Engineer: The target is a T2SS/T4P/T4SS family ATPase from Lysinibacillus, possibly a single domain of it: MQNFESVVERKCEQLLLKAYHFGASDLLLVPESGRYRIYFRKYDKLLQAGELPNNLAERMISFYKFSAALDISERRKPQSGSFQKAMEQDQYAFRVSTLPSVFLKESLIIL

The starting binder is a nanobody, numbered sequentially along its chain: EVQLVESGGGVVQPGGSLRLSCVASRITSSFDFMAWYRQTPGNQRDWLATIASSGRARYADSVKGRFTVSRDNAKNTVYLQMNSLRPEDTALYYCRDNVGDYWGQGTLVTVSS

Structure prediction before any mutation:
Amino acid sequence: MQNFESVVERKCEQLLLKAYHFGASDLLLVPESGRYRIYFRKYDKLLQAGELPNNLAERMISFYKFSAALDISERRKPQSGSFQKAMEQDQYAFRVSTLPSVFLKESLIIL
Amino acid sequence: EVQLVESGGGVVQPGGSLRLSCVASRITSSFDFMAWYRQTPGNQRDWLATIASSGRARYADSVKGRFTVSRDNAKNTVYLQMNSLRPEDTALYYCRDNVGDYWGQGTLVTVSS
Repeated sequence: MQNFESVVERKCEQLLLKAYHFGASDLLLVPESGRYRIYFRKYDKLLQAGELPNNLAERMISFYKFSAALDISERRKPQSGSFQKAMEQDQYAFRVSTLPSVFLKESLIIL
Repeated sequence: EVQLVESGGGVVQPGGSLRLSCVASRITSSFDFMAWYRQTPGNQRDWLATIASSGRARYADSVKGRFTVSRDNAKNTVYLQMNSLRPEDTALYYCRDNVGDYWGQGTLVTVSS
């Protein structure tokens, strides 16, 4: 049994749950000056919900991209896909969009 | 420095099976995602499968049901089990560290009667 990928995957699930319980319509991971910022969109406003070190954010983005059947290694063009996830016993569809940024970093949007 | 070394390629008859291995040497931190690709002369590399460190896997439609990707995290090794091989599976097979964007040198698989 190996736990290190389950740590990052669990953080991804926890972040989705946090956005869901907050009532966010969108979850955004955006690279900003040496880190990533987490935003939740609610009532058409972006609210900062936290920060992540670049290394952890990039690993989390890779897991979200994997879940949505996106090309993990492609960071230079926008991608869009979807995945389904059980949230509190119900099945939800989430749309994942990536947008390229400088230095091969990506913004990630989950609806 | 990360090095990826593929092995297990060879010549096999149609309908046969092969198991490819990809051993990562060094410090690729967690092997969050490892992937298999293949390439025929004059073509781009085609994605075949990706495996997360958890063991969850995704496959291209062209190989789903015939190929299985797996991993042994203690050995830093990813495997591709190829069954029901067809002549069109003849290619140079590569593994890739999708997070670190590292490639192996490839191992040749030839499916011929």

Every structure and binding outcome here comes from computation rather than measurement.

Explain what Thr50Leu + Arg96Ser in the binder does to binding.

Analyst: It is predicted to impair binding. The swaps enlarge a CDR2 side chain and remove a CDR3 charge, but neither this candidate nor the start docks reliably, so contacts cannot explain the result. The start remains the working design.

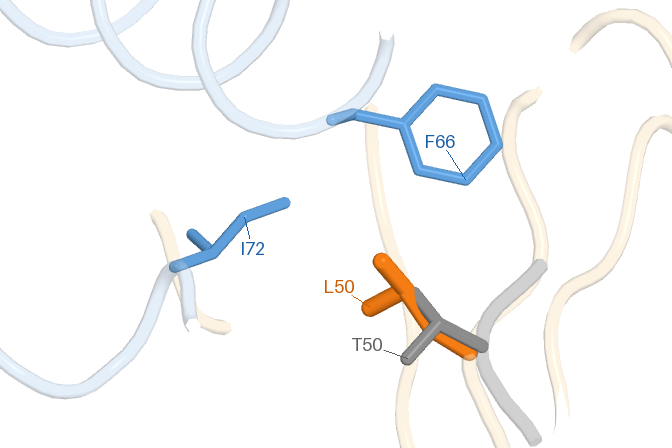
Thr50Leu beside target Phe66 and Ile72, with the old side chain gray, the new one orange and target residues blue. Dashes in these pictures mark polar contacts in a single prediction; only those that persist from model to model count as bonds in the text.

Engineer: Does Phe33Pro + Asn98Leu hold the target more firmly than the working design does?

Analyst: No, less firmly, by prediction. Proline restricts the CDR1 backbone and leucine replaces a polar CDR3 amide, but without a trustworthy pose the cause stays open.

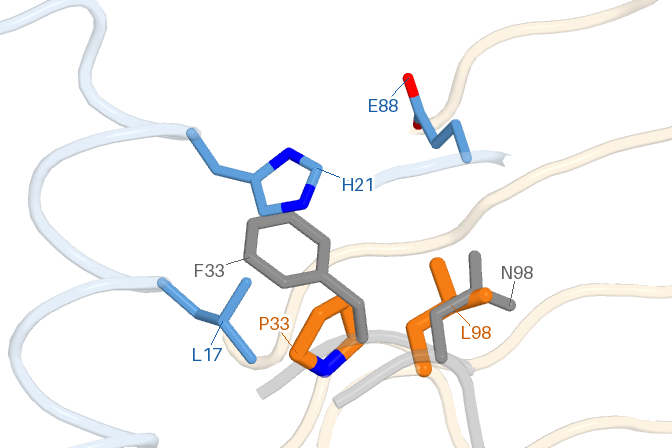
Phe33Pro + Asn98Leu with target Leu17, His21 and Glu88, the old binder laid onto the new pose.

Engineer: Does Phe31Glu + Phe33Leu tend to improve or spoil binding?

Analyst: It tends to improve modelled binding, and a defined pose emerges. In CDR1, Glu31 rests against target Ser6 and Val8, while Leu33 meets target Ser62, Phe63, Phe66 and Ile72. Leucine may fit this largely hydrophobic patch better than a broad ring, though the swaps share the credit. This becomes the working design.

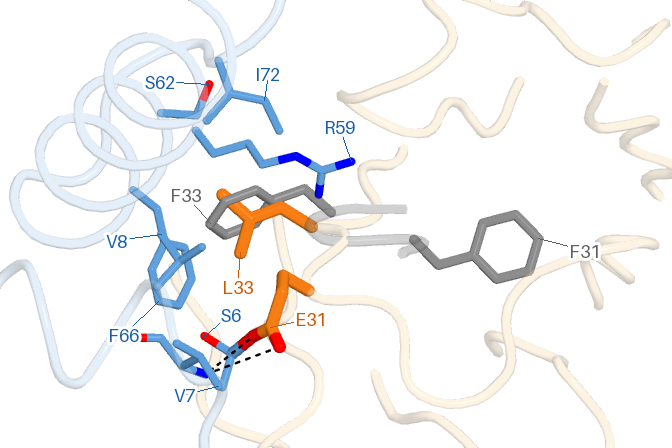
Phe31Glu + Phe33Leu with target Ser6, Val8, Ser62, Phe66 and Ile72.

Engineer: Your verdict on Leu33Val + Asn98Met: a help, a hindrance or neither?

Analyst: A major hindrance to predicted binding. Valine may be too short for the patch Leu33 covers. Binder Asn98 lies against target Ser62 and Ile72, with a backbone hydrogen bond to target Arg75, and longer methionine may disturb that arrangement. The candidate has no dependable pose.

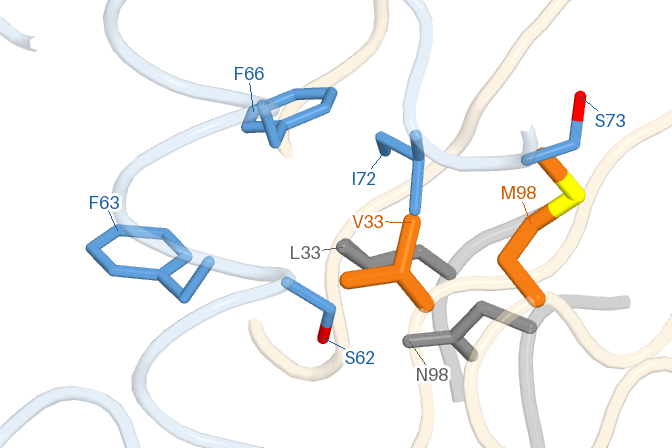
Leu33Val + Asn98Met with target Ser62, Phe63, Phe66 and Ile72.

Engineer: Is binding worse or better with Glu31Lys + Asn98Ser?

Analyst: Neither; predicted binding is about unchanged. Lys31 gives up target Ser6 and Val8 without finding a stable partner. Ser98 keeps target Ile72 and makes backbone hydrogen bonds to target Ser73 and Arg75. As the pose shifts, binder Tyr37 loses its bonds to target Asp71 and Ser73, while binder Ser54, Arg96 and Val99 gain bonds to target Glu9, Ser73 and Arg75 respectively. These changes may cancel. Neither swap is kept.

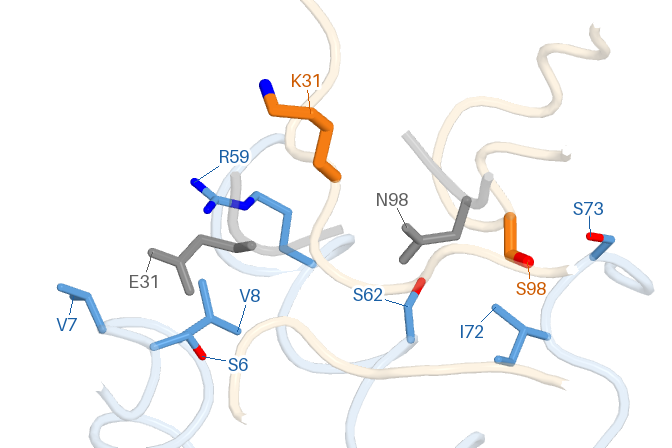
Glu31Lys + Asn98Ser with target Ser6, Val8, Ser62, Ile72 and Ser73.

Engineer: Is Glu31Asn + Leu33Phe a gain-of-affinity change?

Analyst: No, it reduces predicted affinity. Both CDR1 residues that accompanied the defined pose are replaced, and placement becomes uncertain again. Phenylalanine may crowd the patch around target Phe66, though losing Glu31 beside target Ser6 and Val8 could also matter.

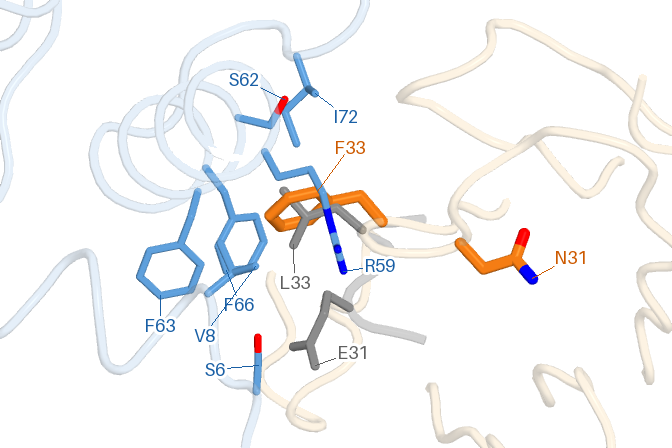
Glu31Asn + Leu33Phe with target Ser6, Val8, Phe63, Phe66 and Ile72.

Engineer: Explain what Ile51Met + Ser54Glu does to binding.

Analyst: It severely impairs computed binding. In CDR2, Ile51 only grazes target Phe66, but Ser54 hydrogen-bonds backbone to backbone with target Phe4. Glutamate adds bulk and negative charge near target Glu5 and Glu9, which might explain why this candidate finds no settled position.

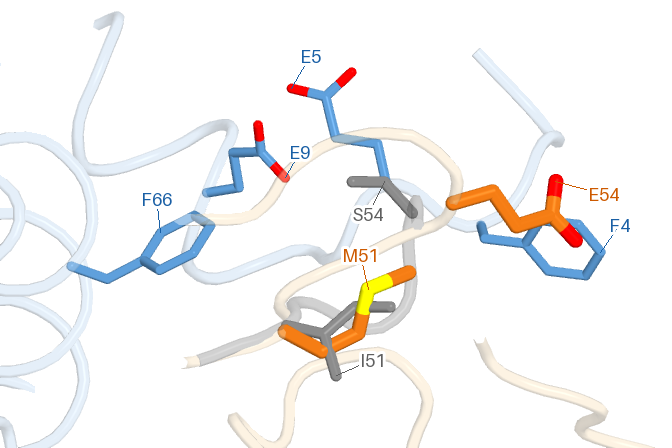
Ile51Met + Ser54Glu laid onto the earlier pose, with target Phe4, Glu5, Glu9 and Phe66.

Engineer: Does Asp32Thr + Ile51Leu leave the target bound more firmly?

Analyst: No, far less firmly in the prediction. Asp32 in CDR1 forms a salt bridge with target Arg59 that neutral threonine cannot replace. That is a plausible cost, but Leu51 could also reshape CDR2, and the new pose is too uncertain to tell.

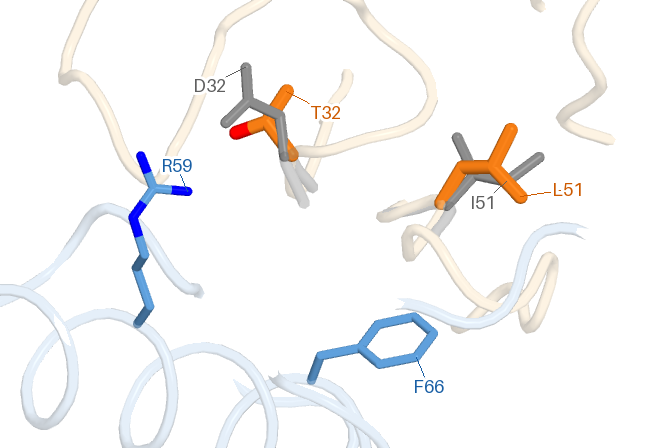
Asp32Thr + Ile51Leu laid onto the earlier pose, with target Arg59 and Phe66.

Engineer: Does Ser54Tyr + Asn98Met tend to improve or spoil binding?

Analyst: It is predicted to spoil it badly. Both original residues make backbone hydrogen bonds, Ser54 to target Phe4 and Asn98 to target Arg75. Larger side chains may prevent such close approach, and no credible docking remains.

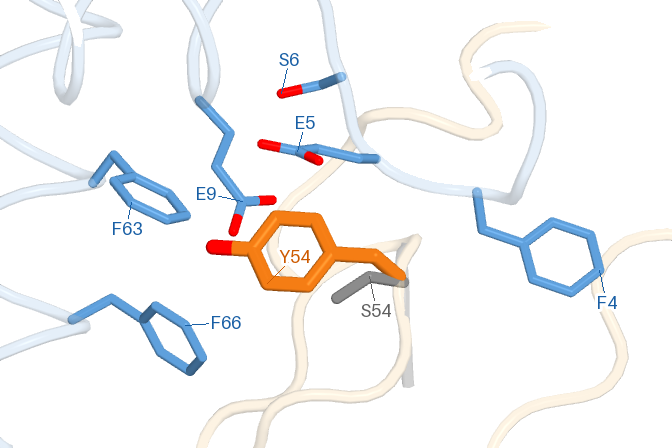
Ser54Tyr laid onto the earlier pose, with target Phe4, Glu5, Glu9 and Phe66.

Engineer: Is Ser53Thr + Arg58Asp a help, a hindrance or neither?

Analyst: A large hindrance, as modelled. In CDR2, Ser53 hydrogen-bonds to the backbone of target Phe4, while Arg58 lies along target Phe66 and Ala69 and bonds to the backbone of target Ser67. Short, acidic aspartate probably cannot do that job, and threonine's methyl may add crowding. The new contacts are unresolved.

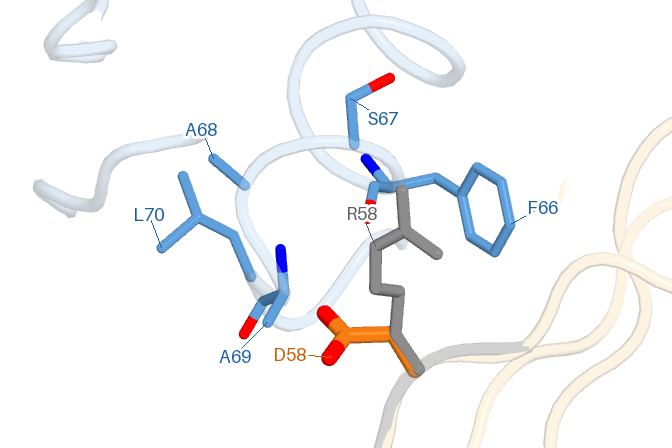
Arg58Asp laid onto the earlier pose, with target Phe66, Ser67 and Ala69.

Engineer: Is binding worse or better with Ala52Leu + Asn98Leu?

Analyst: Far worse, by prediction. Ala52 in CDR2 sits against target Phe66, and binder Asn98 against target Ser62 and Ile72. Leucines add hydrophobic surface but perhaps in the wrong shape, since the binder no longer docks convincingly.

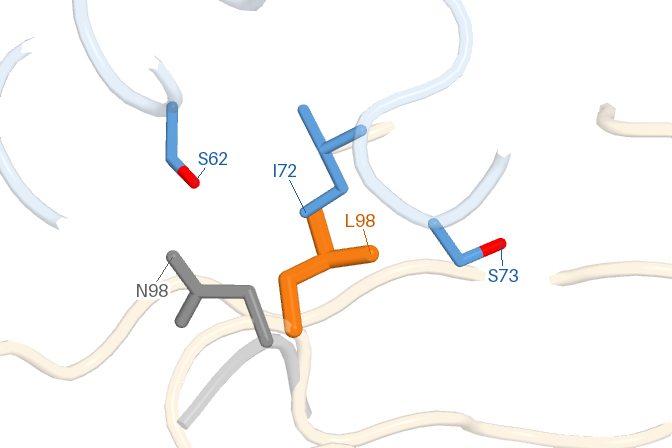
Asn98Leu laid onto the earlier pose, with target Ser62, Ile72 and Ser73.

Engineer: Does Glu31Phe + Val99Ala bring a gain in affinity?

Analyst: No, expected affinity falls. Phe31 holds no steady contact where glutamate met target Ser6 and Val8, while Ala99 in CDR3 still touches target Arg59. The pose moves: binder Asp32 reaches target Val8 and binder Asp97 forms a salt bridge with target Arg59, but binder Leu33 loses target Ile72 and binder Tyr37 loses target Asp71. The losses seem to weigh more.

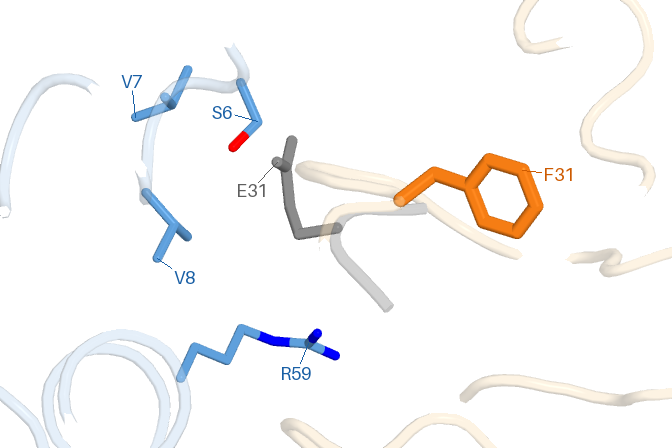
Glu31Phe with target Ser6, Val7, Val8 and Arg59.

Engineer: Explain the effect of Thr50Leu + Asn98Ser on binding.

Analyst: It greatly impairs predicted binding, leaving no reliable pose. Binder Thr50 fits against target Phe66 and Ile72, where leucine may be too large. Ser98 is tolerated alongside Lys31, so suspicion leans toward Leu50 without isolating it.

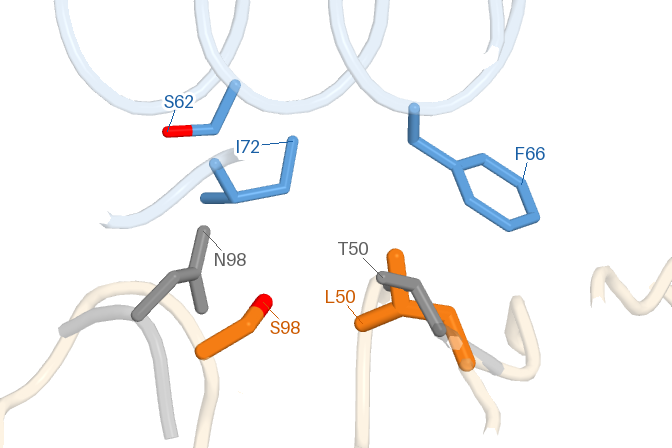
Thr50Leu + Asn98Ser with target Ser62, Phe66 and Ile72.

Engineer: Is the target held more firmly with Asp32Gln + Ala35Tyr?

Analyst: No, much less firmly, as computed. Glutamine removes the charge paired with target Arg59, and tyrosine puts a large ring where CDR1's Ala35 meets target Ile72. Either could account for the binder's doubtful placement.

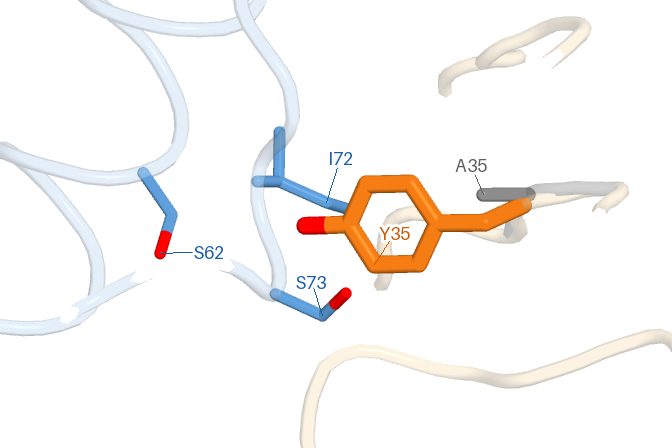
Ala35Tyr laid onto the earlier pose, with target Ser62, Ile72 and Ser73.

Engineer: Does Thr50Ser + Arg56Ser tend to improve or spoil binding?

Analyst: It tends to improve predicted binding. Ser50 keeps target Phe66 but releases target Ile72. Ser56, also in CDR2, trades a salt bridge with target Glu9 for a faint brush with target Phe66, and binder Val99 eases off target Arg59. These losses do not explain the gain, though smaller side chains might let CDR2 settle more comfortably. Both swaps enter the working design.

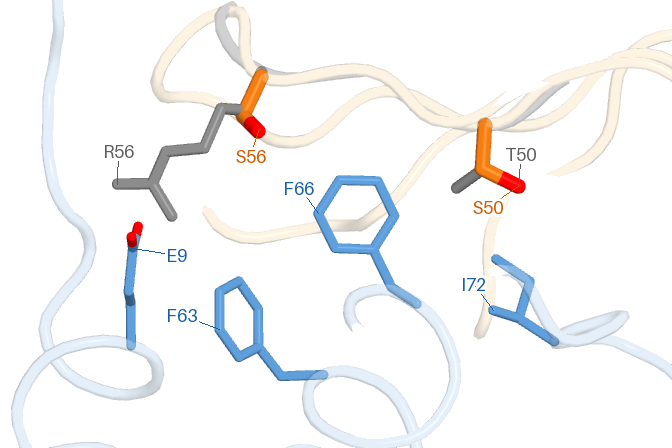
Thr50Ser + Arg56Ser with target Glu9, Phe63, Phe66 and Ile72.

Engineer: Your verdict on Ala52Leu + Asn98Ser: help, hindrance or neither?

Analyst: A severe hindrance in the prediction. The contacts of Ala52 with target Phe66 and of Asn98 with target Ser62 and Ile72 give way to an uncertain pose. Leu52 again accompanies a steep drop, suggesting that this position suits a small residue.

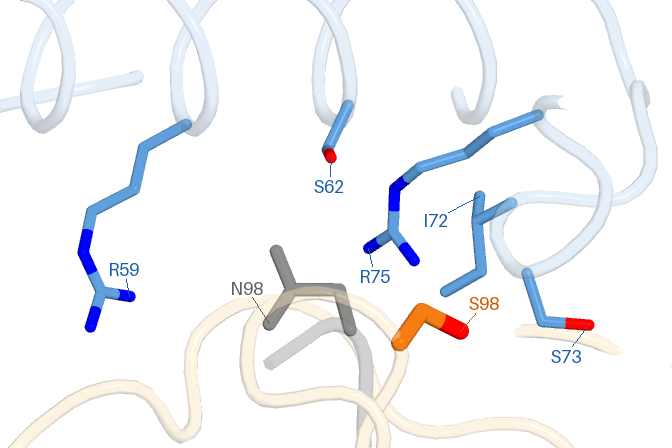
Asn98Ser laid onto the earlier pose, with target Ser62, Ile72 and Arg75.

Engineer: Is binding worse or better with Ala57Asp + Arg96Ser?

Analyst: Much worse, as modelled, with no clear docking. Binder Arg96 sits near the like charge of target Arg75, but also rests on target Ser73, so shortening it may cost more than it relieves. Aspartate meanwhile brings charge to a CDR2 position skimming hydrophobic target Phe66. Either could be responsible.

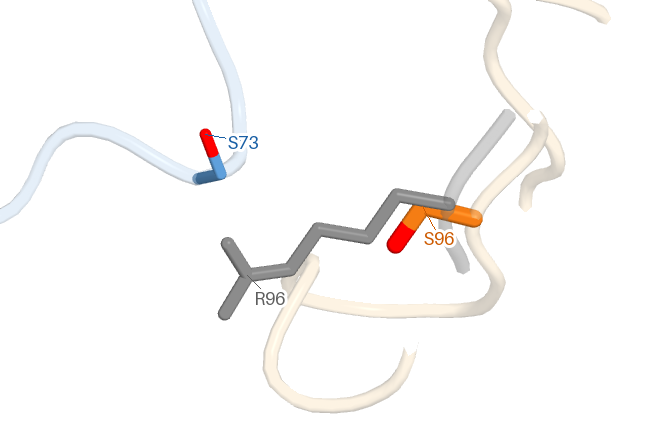
Arg96Ser with target Ser73.

Engineer: Is Asn98Ser + Val99Tyr a gain-of-affinity change?

Analyst: Yes, predicted affinity improves. Val99 hardly reaches target Arg59, whereas Tyr99 spreads across target Val8, Arg59 and Ser62. Ser98 retains target Ile72 but not Ser62 or the Arg75 bond. Binder Asp32 loses its salt bridge, and binder Leu33 and Ala35 lose target Phe63 and Ile72 respectively. The ring's broad packing plausibly outweighs this, perhaps with serine making room. The working design takes both swaps.

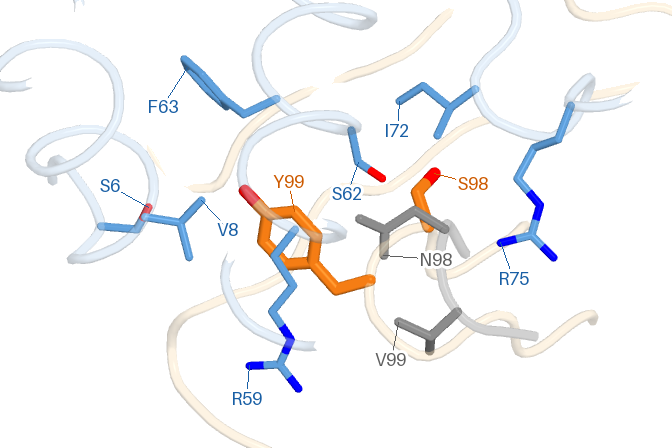
Asn98Ser + Val99Tyr with target Val8, Arg59, Ser62, Ile72 and Arg75.

Engineer: Explain what Ala52Leu + Ser56Arg does to binding.

Analyst: It sharply impairs predicted binding. Leu52 extends beyond target Phe66 to Glu5 and Phe63, and Arg56 lies against target Phe66 and restores the salt bridge with target Glu9. Binder Ser53 and Ser54 also gain hydrogen bonds to target Glu5. However, binder Glu31 loses target Ser6 and Val7, including a bond to the latter's backbone. A bulkier CDR2 may lever CDR1 away despite the added contacts. Neither swap is kept.

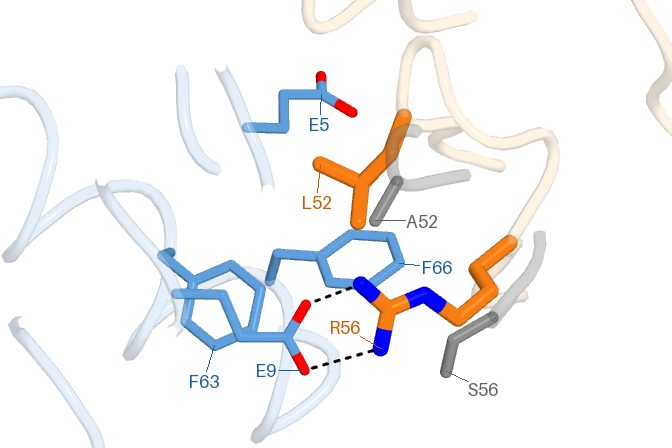
Ala52Leu + Ser56Arg with target Glu5, Glu9, Phe63 and Phe66.

Engineer: Which design is best overall?

Analyst: The one carrying Phe31Glu + Phe33Leu + Thr50Ser + Arg56Ser + Asn98Ser + Val99Tyr. It has a confidently modelled interface and is predicted to bind far better than the start: EVQLVESGGGVVQPGGSLRLSCVASRITSSEDLMAWYRQTPGNQRDWLASIASSGSARYADSVKGRFTVSRDNAKNTVYLQMNSLRPEDTALYYCRDSYGDYWGQGTLVTVSS

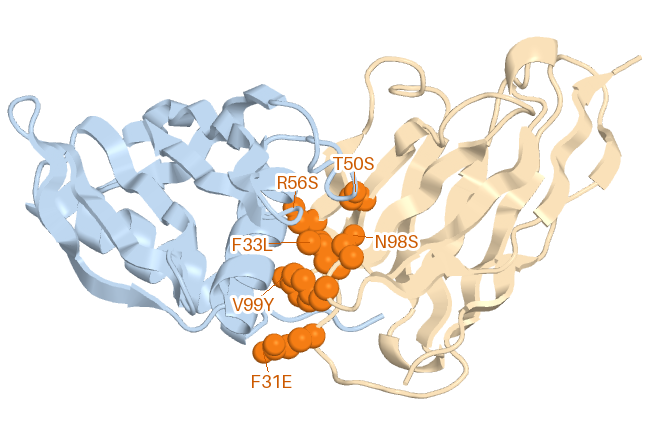
The whole final complex, with the target pale blue, the binder pale orange and side chains that differ from the start as orange spheres.

Engineer: What does this target want from a binder?

Analyst: The predictions favor covering target Phe66 and Ile72 with modest side chains: leucine at binder position 33 and small residues at 50, 52 and 98. Long Arg58 flanks that patch, and aromatic Tyr99 spans target Val8, Arg59 and Ser62.

Polar binder residues secure the edges. Glu31 bonds to the backbone of target Val7, while Ser53, Ser54 and framework Asn73 hydrogen-bond along target Gln2 to Phe4. Framework Tyr37, Trp47 and Trp103, together with CDR3's Arg96, cover the target loop at Ala69, Asp71 and Ser73.

Because the swaps come in pairs, individual preferences are inferences. Still, the predictions argue against bulk at binder positions 35, 50, 52 and 54, phenylalanine at 31, leucine or methionine at 98, acids at 54, 57 and 58, and replacing Asp32, Leu33 or Arg96. They favor a close fit across the whole site over extra contacts in one loop.